Shaping a nanobody against a NinX family protein

The target is a phage protein of the NinX family, from Paraburkholderia: MYVDELKGAWLDYWVGRAEGDSNLKMPLESAPDRKYSSDAALAKPIIDRQRIYIGSICDAELGNQSIACIGETDGRHLPLSADCFCLGDTDLEAAMRCYVYRTYGPDVA

The starting nanobody, numbered sequentially along its chain, is: QVQLVESGGGLVQAGGSLRLSCTASGRTDDITNMAWFRQAPGKEREFLATVLLRINLTYYMDSVKGRFTISRDKGKNTVYLQMDSLKPEDTAVYYCTAREAYGKGGLYWGQGTQVTVSS

Here is the predicted structure of the unmutated complex.
Amino acid sequence: MYVDELKGAWLDYWVGRAEGDSNLKMPLESAPDRKYSSDAALAKPIIDRQRIYIGSICDAELGNQSIACIGETDGRHLPLSADCFCLGDTDLEAAMRCYVYRTYGPDVA
Amino acid sequence: QVQLVESGGGLVQAGGSLRLSCTASGRTDDITNMAWFRQAPGKEREFLATVLLRINLTYYMDSVKGRFTISRDKGKNTVYLQMDSLKPEDTAVYYCTAREAYGKGGLYWGQGTQVTVSS
């Protein structure tokens, strides 16, 4: 599964893997226990700990999307000097994709 | 390691144009973005523009937006900075950078190329 395409329960599952959550179950037939990509209370500690920058883009071909970045070259240019970035339909989706991408790379088994 | 080589600097009159090039070589598989910075004598290093390689998204600081254009040659790890309507205030050493992905923390800098804009 490409991380750029993860959403919903599968995104939440892989964030849970990265967090080391106990008793994780693949979201084949059941809802995830922790909905990291839609629950700000769950996502915010990760965003803060990983120093994830969240912004927005408006692009002719990519449209309007949230962008999340990790990495910093001089503190004033965070989203443009990222060692990792991802897009998402929402801030939390972009941020959680970016966390998974940085942890596991572009493709998760 | 990633090596960056800039070229295209020189002396130009105010109102003129110049095109800088930067080629990345070495282990370039996981570069997230390439960017341009500059540093004038006695000033801090200033970010100018970047391209996010995976999605080909460009971004510019307001100070150069509309005058400078970053572009890339997709078949090669080369980025360009087209600088138009140059002013004496644009006089600086221009640096290319490349950021390594996956939390490796690598930010690579070229040696720089001098741009001098005379009035």
């Amino acid at each position: 599964m490409y991380v750029d395409e993860l959403k919903g329960a599968w995104l939440d599952y892989w964030v849970g893997r990265a967090e080391g959550d106990s008793n994780l179950k693949m979201p084949l037939e059941s809802a995830p226990d922790r909905k990291y990509s839609s629950d700000a209370a769950l996502a915010k500690p990760i965003i803060d700990r990983q120093r994830i920058y969240i912004g927005s883009i408006c692009d002719a071909e990519l449209g309007n999307q949230s962008i999340a970045c990790i990495g910093e070259t001089d503190g004033r240019h965070l989203p443009l000097s990222a060692d990792c970035f991802c897009l998402g339909d929402t801030d939390l989706e972009a941020a959680m994709r970016c966390y998974v991408y940085r942890t596991y790379g572009p493709d998760v088994a | 390691q990633v090596q960056l080589v800039e070229s295209g600097g020189g002396l130009v009159q105010a109102g003129g144009s110049l095109r800088l090039s930067c080629t990345a070589s070495g282990r370039t598989d996981d570069i997230t973005n390439m960017a341009w910075f500059r540093q004038a004598p006695g000033k801090e290093r200033e970010f100018l523009a970047t391209v996010l390689l995976r999605i080909n998204l460009t971004y510019y600081m307001d100070s150069v937006k509309g005058r400078f254009t970053i572009s890339r040659d997709k078949g090669k790890n080369t980025v360009y900075l087209q600088m138009d309507s140059l002013k004496p205030e644009d006089t600086a050493v221009y640096y290319c950078t490349a950021r390594e992905a996956y939390g490796k923390g690598g930010l690579y800098w070229g040696q720089g190329t001098q741009v001098t804009v005379s009035s």

Every structure and outcome here comes from a computer prediction of the interface, not from measurement.

We begin with three swaps in the binder, Asn33Leu, Leu57Phe and Gly103Asp, and predicted affinity decreases sharply. The variant cannot be placed reliably, so we reason from its parent, the best design so far. There, Asn33 in CDR1 hydrogen-bonds to the backbone of target Leu80, which a leucine side chain cannot do. Leu57 in CDR2 rests against target Ile57, Asp59 and Leu62, where a ring may not fit.

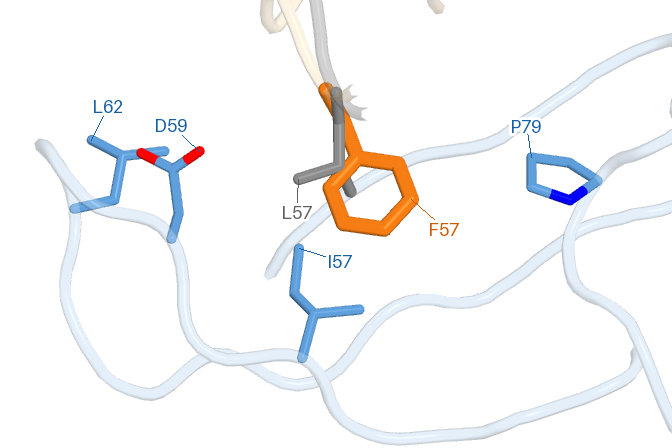
Leu57Phe near target Ile57, Asp59 and Leu62, with the old side chain gray, the new one orange and the target blue. Only one of the repeated predictions is pictured each time, with dashes for its possible hydrogen bonds; the text counts only contacts that most of the models share.

Next come Tyr102Ile and Gly103Thr in CDR3, for a large predicted loss with no dependable pose. Both original residues bond through their backbones to target Asp83, and the tyrosine meets target Tyr101 and Pro106. Side chains that branch near the backbone may distort this loop.

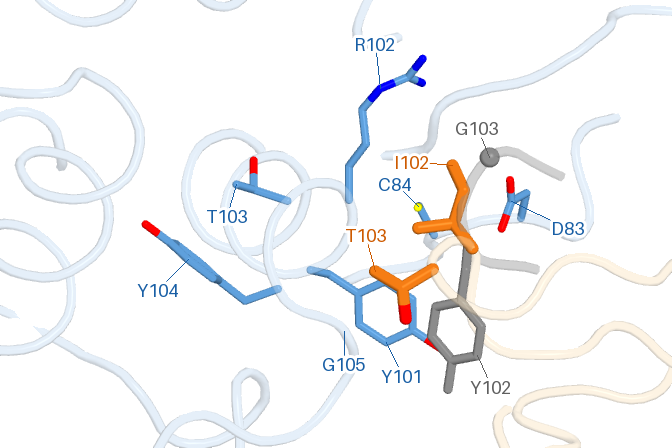
Tyr102Ile and Gly103Thr near target Asp83 and Tyr101.

With Tyr59Trp, Ala101Val and Gly103Glu, the modelled interface deteriorates badly, and the pose is again uncertain. Glutamate would bring negative charge close to target Asp83. All three steps so far remove binder Gly103, suggesting that its flexibility matters, though it never changes alone.

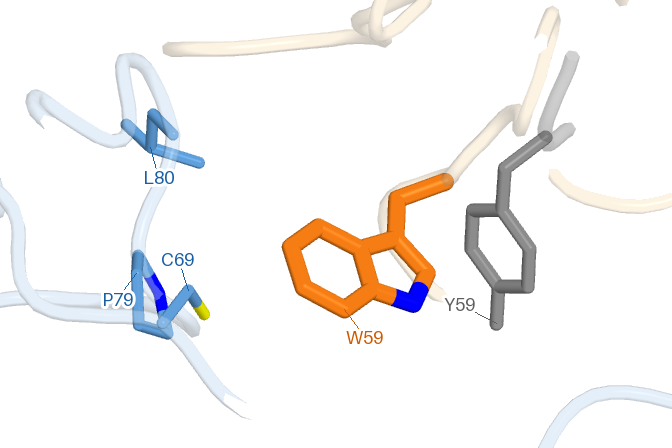
Tyr59Trp near target Cys69, Pro79 and Leu80.

Now we try Arg99His and Tyr102Phe, and predicted affinity increases. Histidine keeps arginine's contacts with target Ser81, Ala82 and Asp83, but bonds to the backbone of Ala82 instead of Ser81. Phenylalanine, lacking only the hydroxyl, adds backbone bonding to target Asp83 and contact with Gly105. Either swap could be responsible, and both carry forward.

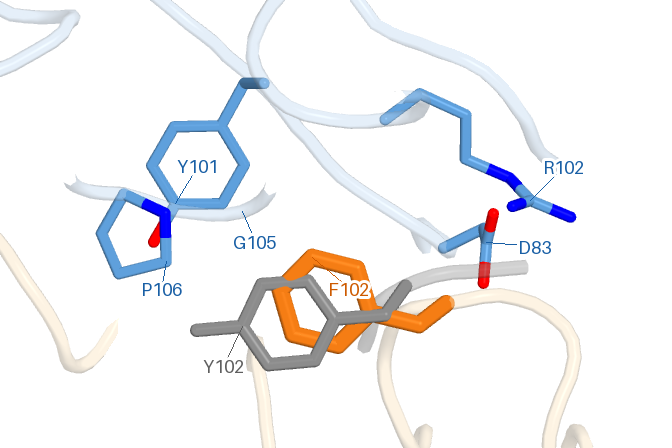
Tyr102Phe near target Asp83, Tyr101, Gly105 and Pro106.

On this new parent, Thr32Ser, Leu52Ile and Phe102Tyr give a predicted loss. Ile52 still meets target Phe85, but serine gives up threonine's hydrogen bond and packing at target Ala82, and Tyr102 leaves target Gly105 and Pro106. The binder shifts, and its Asn33 loses the bond to target Leu80, so a loosened CDR1 may contribute.

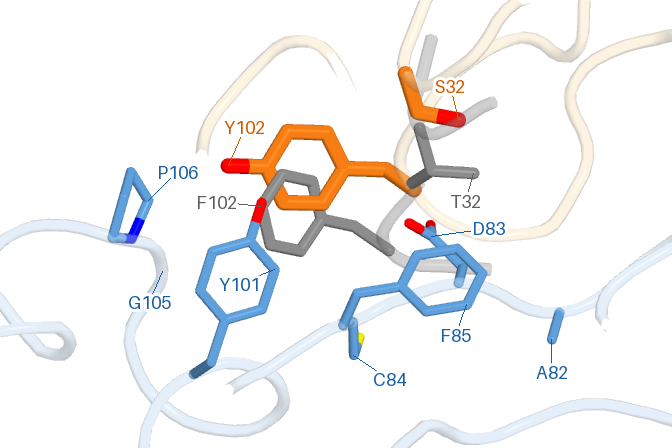
Phe102Tyr and Thr32Ser near target Ala82, Asp83 and Tyr101.

Combining Thr32Ser and Phe102Tyr with Ala101Lys makes predicted affinity decrease steeply. The parent's hold on target Ala82 and Asp83 is at stake again, while its Ala101 only grazes Asp83. Without a credible pose, the contacts cannot explain the larger drop.

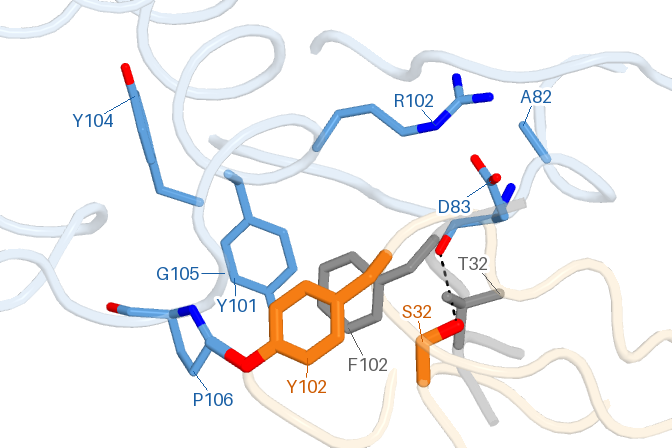
Phe102Tyr and Thr32Ser near target Ala82, Asp83 and Pro106.

The next step joins Leu52Ile, Leu57Ile and Ala101Lys, and the modelled interface improves. Ile52 stays on target Phe85. Binder Ile57 keeps target Ile57 and Asp59 and also reaches Leu87, perhaps fitting these strands better. Lys101 lies against target Asp83, a plausible charge match, although no salt bridge appears. The pose shifts, bringing binder Phe37 and His99 onto target Leu80, and binder Phe102 onto target Ile70, while CDR1 loses some contact with target Ala82. All three swaps enter the parent and share the credit.

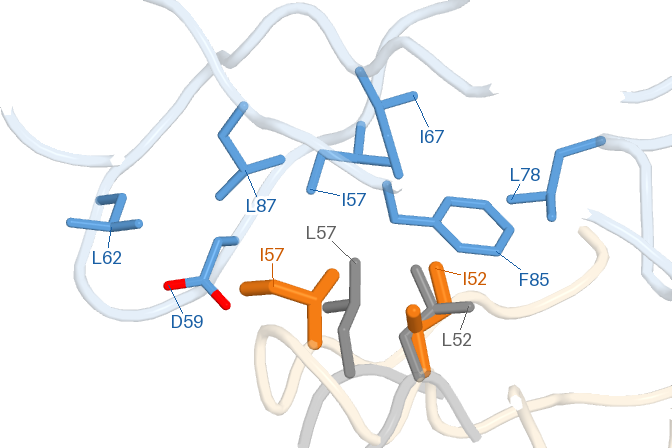
Leu57Ile and Leu52Ile near target Ile57, Asp59, Phe85 and Leu87.

Ile52Lys with Ile57Leu brings a large predicted loss and no trustworthy pose. Leucine at 57 served in earlier parents, so suspicion falls on the lysine, which puts a charge where hydrocarbon covered target Phe85.

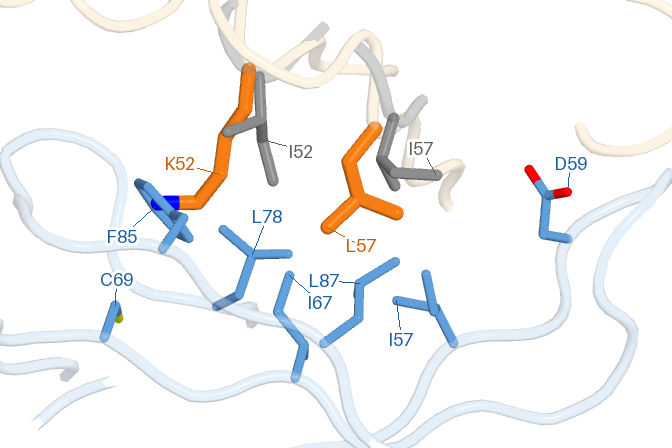
Ile52Lys and Ile57Leu, laid onto the parent's pose, near target Ile57, Phe85 and Leu87.

Staying in CDR2, we make Arg54Asn, Ile55Leu and Tyr59Arg, and predicted affinity decreases greatly. No clear pose emerges. In the parent, Arg54 forms a salt bridge with target Asp4 and bonds to the backbone of Phe85, a role that short, neutral asparagine is unlikely to fill. The other swaps may disturb Ile55 on target Phe85 and Leu87, and Tyr59 on target His77 and Leu78.

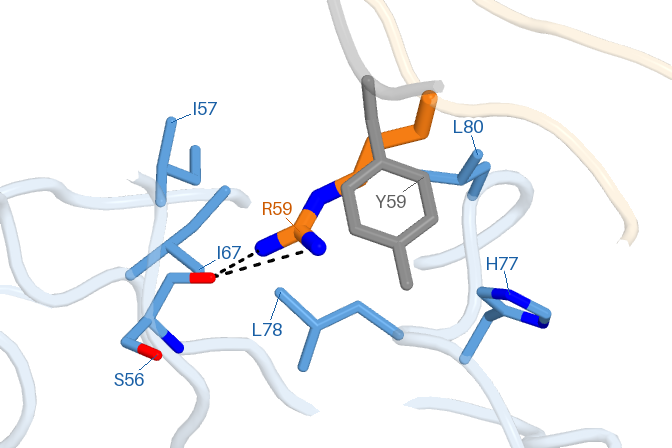
Tyr59Arg near target Ile57, His77 and Leu78.

Back in CDR3, His99Tyr and Lys104Arg make the modelled interface deteriorate. Position 99 trades target Leu80 for Ser81 and Ala82, while binder Phe102 loses target Gly71 and Ala82. The two rings may compete in this setting. Position 104 has no lasting target contact either way, though an indirect effect is possible.

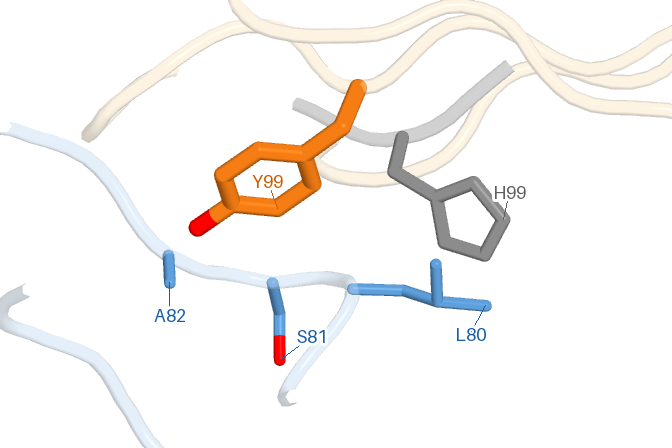
His99Tyr near target Leu80, Ser81 and Ala82.

Now take His99Tyr with Phe102Tyr and Leu107Glu: the result is a large predicted gain. This time Tyr99 keeps target Leu80 and adds Ser81, while Tyr102 keeps target Ile70, Gly71 and Ala82 and adds Asp83. Rings with polar tips plausibly suit this partly greasy, partly polar surface. Position 107 has no steady contact before or after. Both tyrosine swaps appeared in earlier losses, so context seems to matter. The trio carries forward.

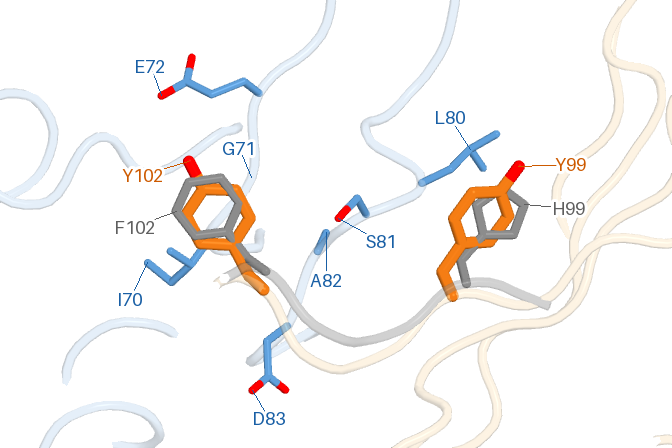
Phe102Tyr and His99Tyr near target Ile70, Leu80, Ser81 and Asp83.

With Ile52Tyr, Ile55Trp and Ile57Tyr, predicted affinity decreases sharply, and the binder finds no settled position. The parent's three isoleucines cover the target patch around Ile57, Phe85 and Leu87. Three aromatic rings probably overfill that space.

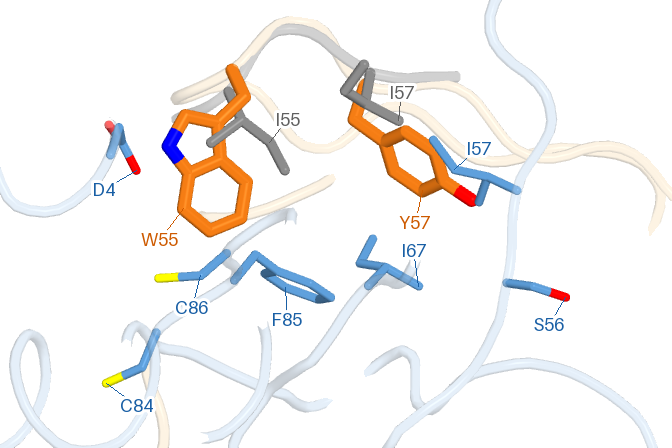
Ile55Trp and Ile57Tyr, laid onto the parent's pose, near target Ile57, Ile67 and Phe85.

Tyr59Val, Tyr99Phe and Glu100Ser produce a large predicted loss. Tyr59 spans target Ile57, His77 and Leu78, whereas little valine only brushes that isoleucine. Phe99 preserves its contacts, and Ser100 gains a backbone bond to target Ser81. The missing ring at 59 is thus the likeliest cause, though binder Tyr102 also loses target Ile70.

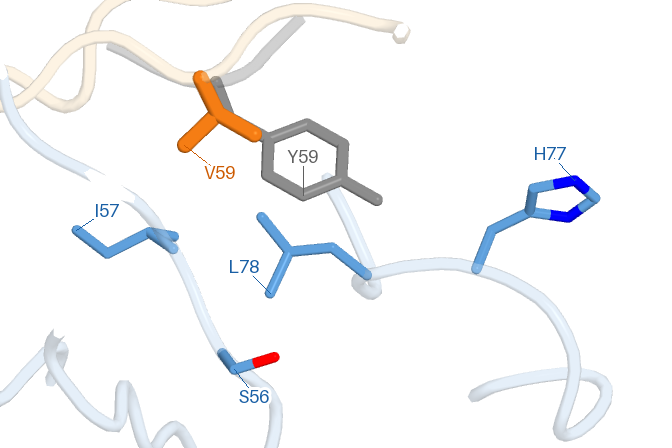
Tyr59Val near target Ile57, His77 and Leu78.

When we make Tyr59Ile and Tyr102Asn, the modelled interface deteriorates severely. Isoleucine reaches target Ile57 and Leu78 but misses His77, which binder Phe47 also loses. Asparagine abandons target Ile70, Gly71 and Ala82 and scarcely reaches Asp83. Both sites seem to need a ring's breadth.

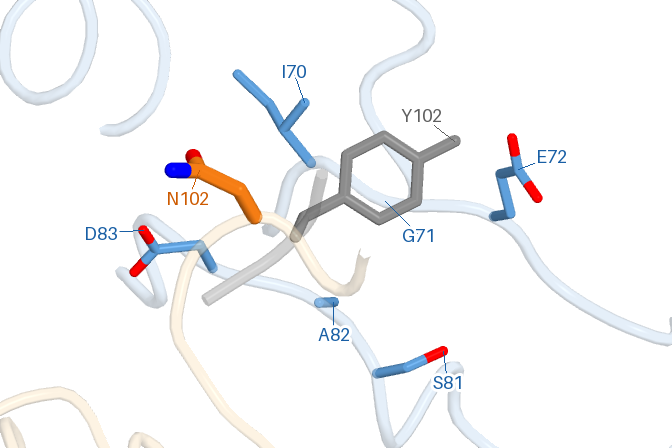
Tyr102Asn near target Ile70, Gly71, Ala82 and Asp83.

Pairing Ile55Trp with Tyr59Met yields a heavy predicted loss and no reliable pose. Tryptophan may crowd target Phe85 and Leu87, while flexible methionine lacks the flat face that tyrosine offers target His77 and Leu78.

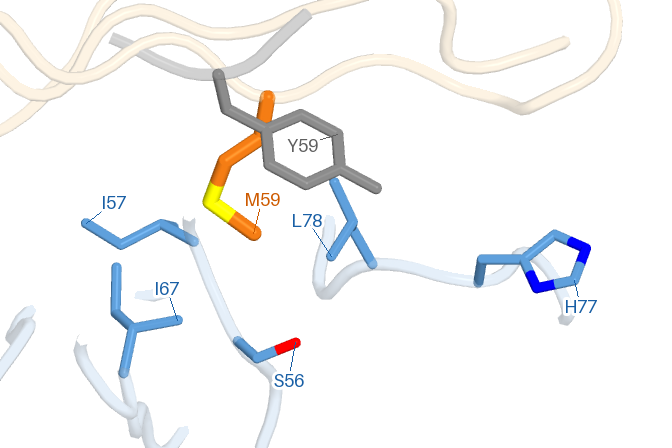
Tyr59Met near target Ile57, His77 and Leu78.

Ile52Leu, Lys101Ala and Tyr102Phe restore earlier residues, and predicted affinity decreases markedly. Leu52 retains target Phe85, but alanine hardly meets target Asp83. Phe102 leaves the target's Ile70 patch for its Tyr101 and Arg102, with a backbone bond to Asp83. CDR1 also loses its bonds to target Ala82 and Leu80. Modest swaps can apparently rearrange distant contacts.

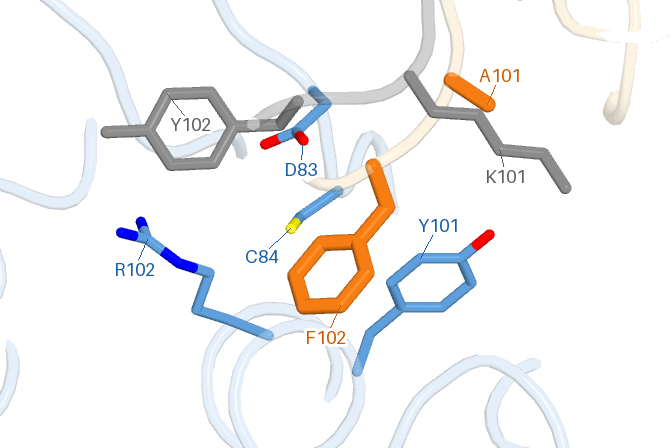
Tyr102Phe and Lys101Ala, with the parent laid onto the new pose, near target Asp83, Tyr101 and Arg102.

After Thr50Ile and Arg54Ile, we see a large predicted loss. Position 50 still touches target Leu80, but Ile54 loses everything arginine supplied: the salt bridge to target Asp4, the bond to Phe85 and the packing against Tyr101. That points to the missing arginine as the probable cause.

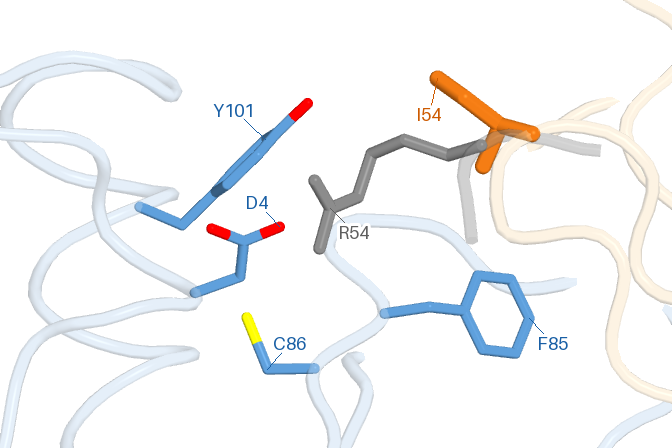
Arg54Ile near target Asp4, Phe85 and Tyr101.

Under Arg54Gly, Tyr59Leu and Tyr102Phe, the modelled interface deteriorates drastically, leaving no convincing pose. Glycine cannot bridge to target Asp4, leucine removes the ring beside target His77, and phenylalanine drops a hydroxyl. We cannot separate their effects.

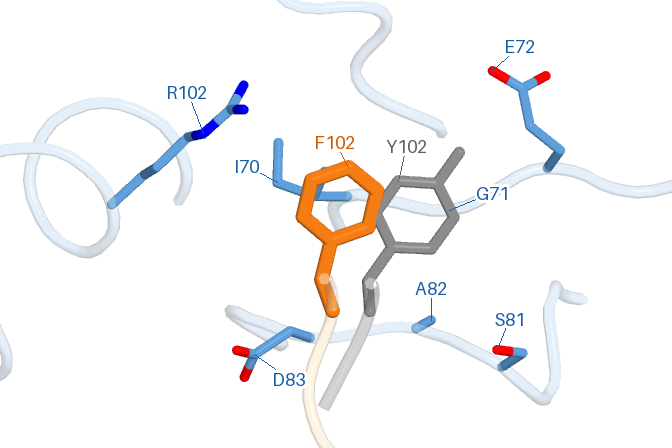
Tyr102Phe, laid onto the parent's pose, near target Ile70, Ala82 and Asp83.

With Ile52Asn, Tyr99Gln and Glu100Phe, predicted affinity decreases steeply, and placement is uncertain. Polar amides replace the side chains covering target Phe85 and Leu80, probably weakening hydrophobic packing. Glu100 only skims target Ala82, so the new ring's effect is unclear.

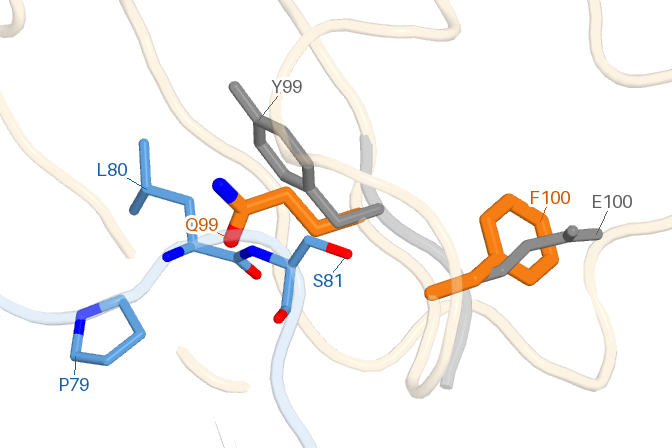
Tyr99Gln and Glu100Phe, laid onto the parent's pose, near target Pro79, Leu80 and Ser81.

The best design overall carries Leu52Ile, Leu57Ile, Arg99Tyr, Ala101Lys and Leu107Glu, with position 102 back at tyrosine. It shows a large predicted gain over the start, and its interface is modelled with confidence.

Its sequence is: QVQLVESGGGLVQAGGSLRLSCTASGRTDDITNMAWFRQAPGKEREFLATVILRINITYYMDSVKGRFTISRDKGKNTVYLQMDSLKPEDTAVYYCTAYEKYGKGGEYWGQGTQVTVSS

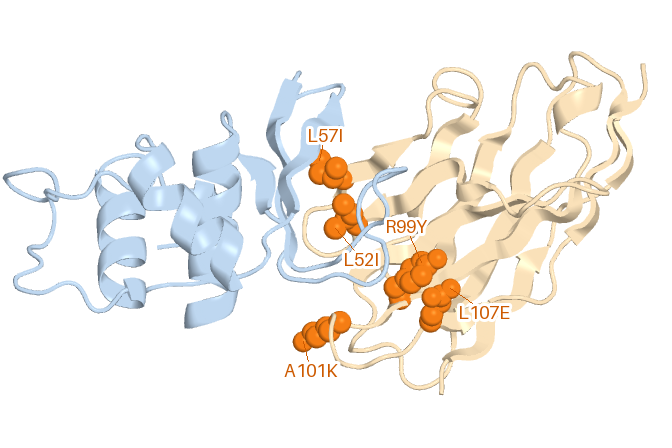
The whole final complex, with the target pale blue, the binder pale orange and side chains that differ from the start as orange spheres.

So what does this target want? In the binder's CDR2, the predictions favor arginine at 54 to pair with target Asp4, compact isoleucines at 52, 55 and 57 over target Phe85, Leu87 and Ile57, and tyrosine at 59 against target His77 and Leu78.

They also favor enclosing the target loop from Leu80 to Asp83. Binder Thr32 and Asn33 bond to its backbone, while Phe37, Phe47, Thr50 and Tyr99 surround its leucine. Binder Lys101 and Tyr102 meet its aspartate, with that tyrosine extending to target Ile70.

The predictions argue against losing Arg54, shrinking the rings at 59 or 102, replacing Gly103, or putting polar or bulky residues into the binder's isoleucine cluster. Since every swap came with others, these preferences are best read as applying to combinations of residues.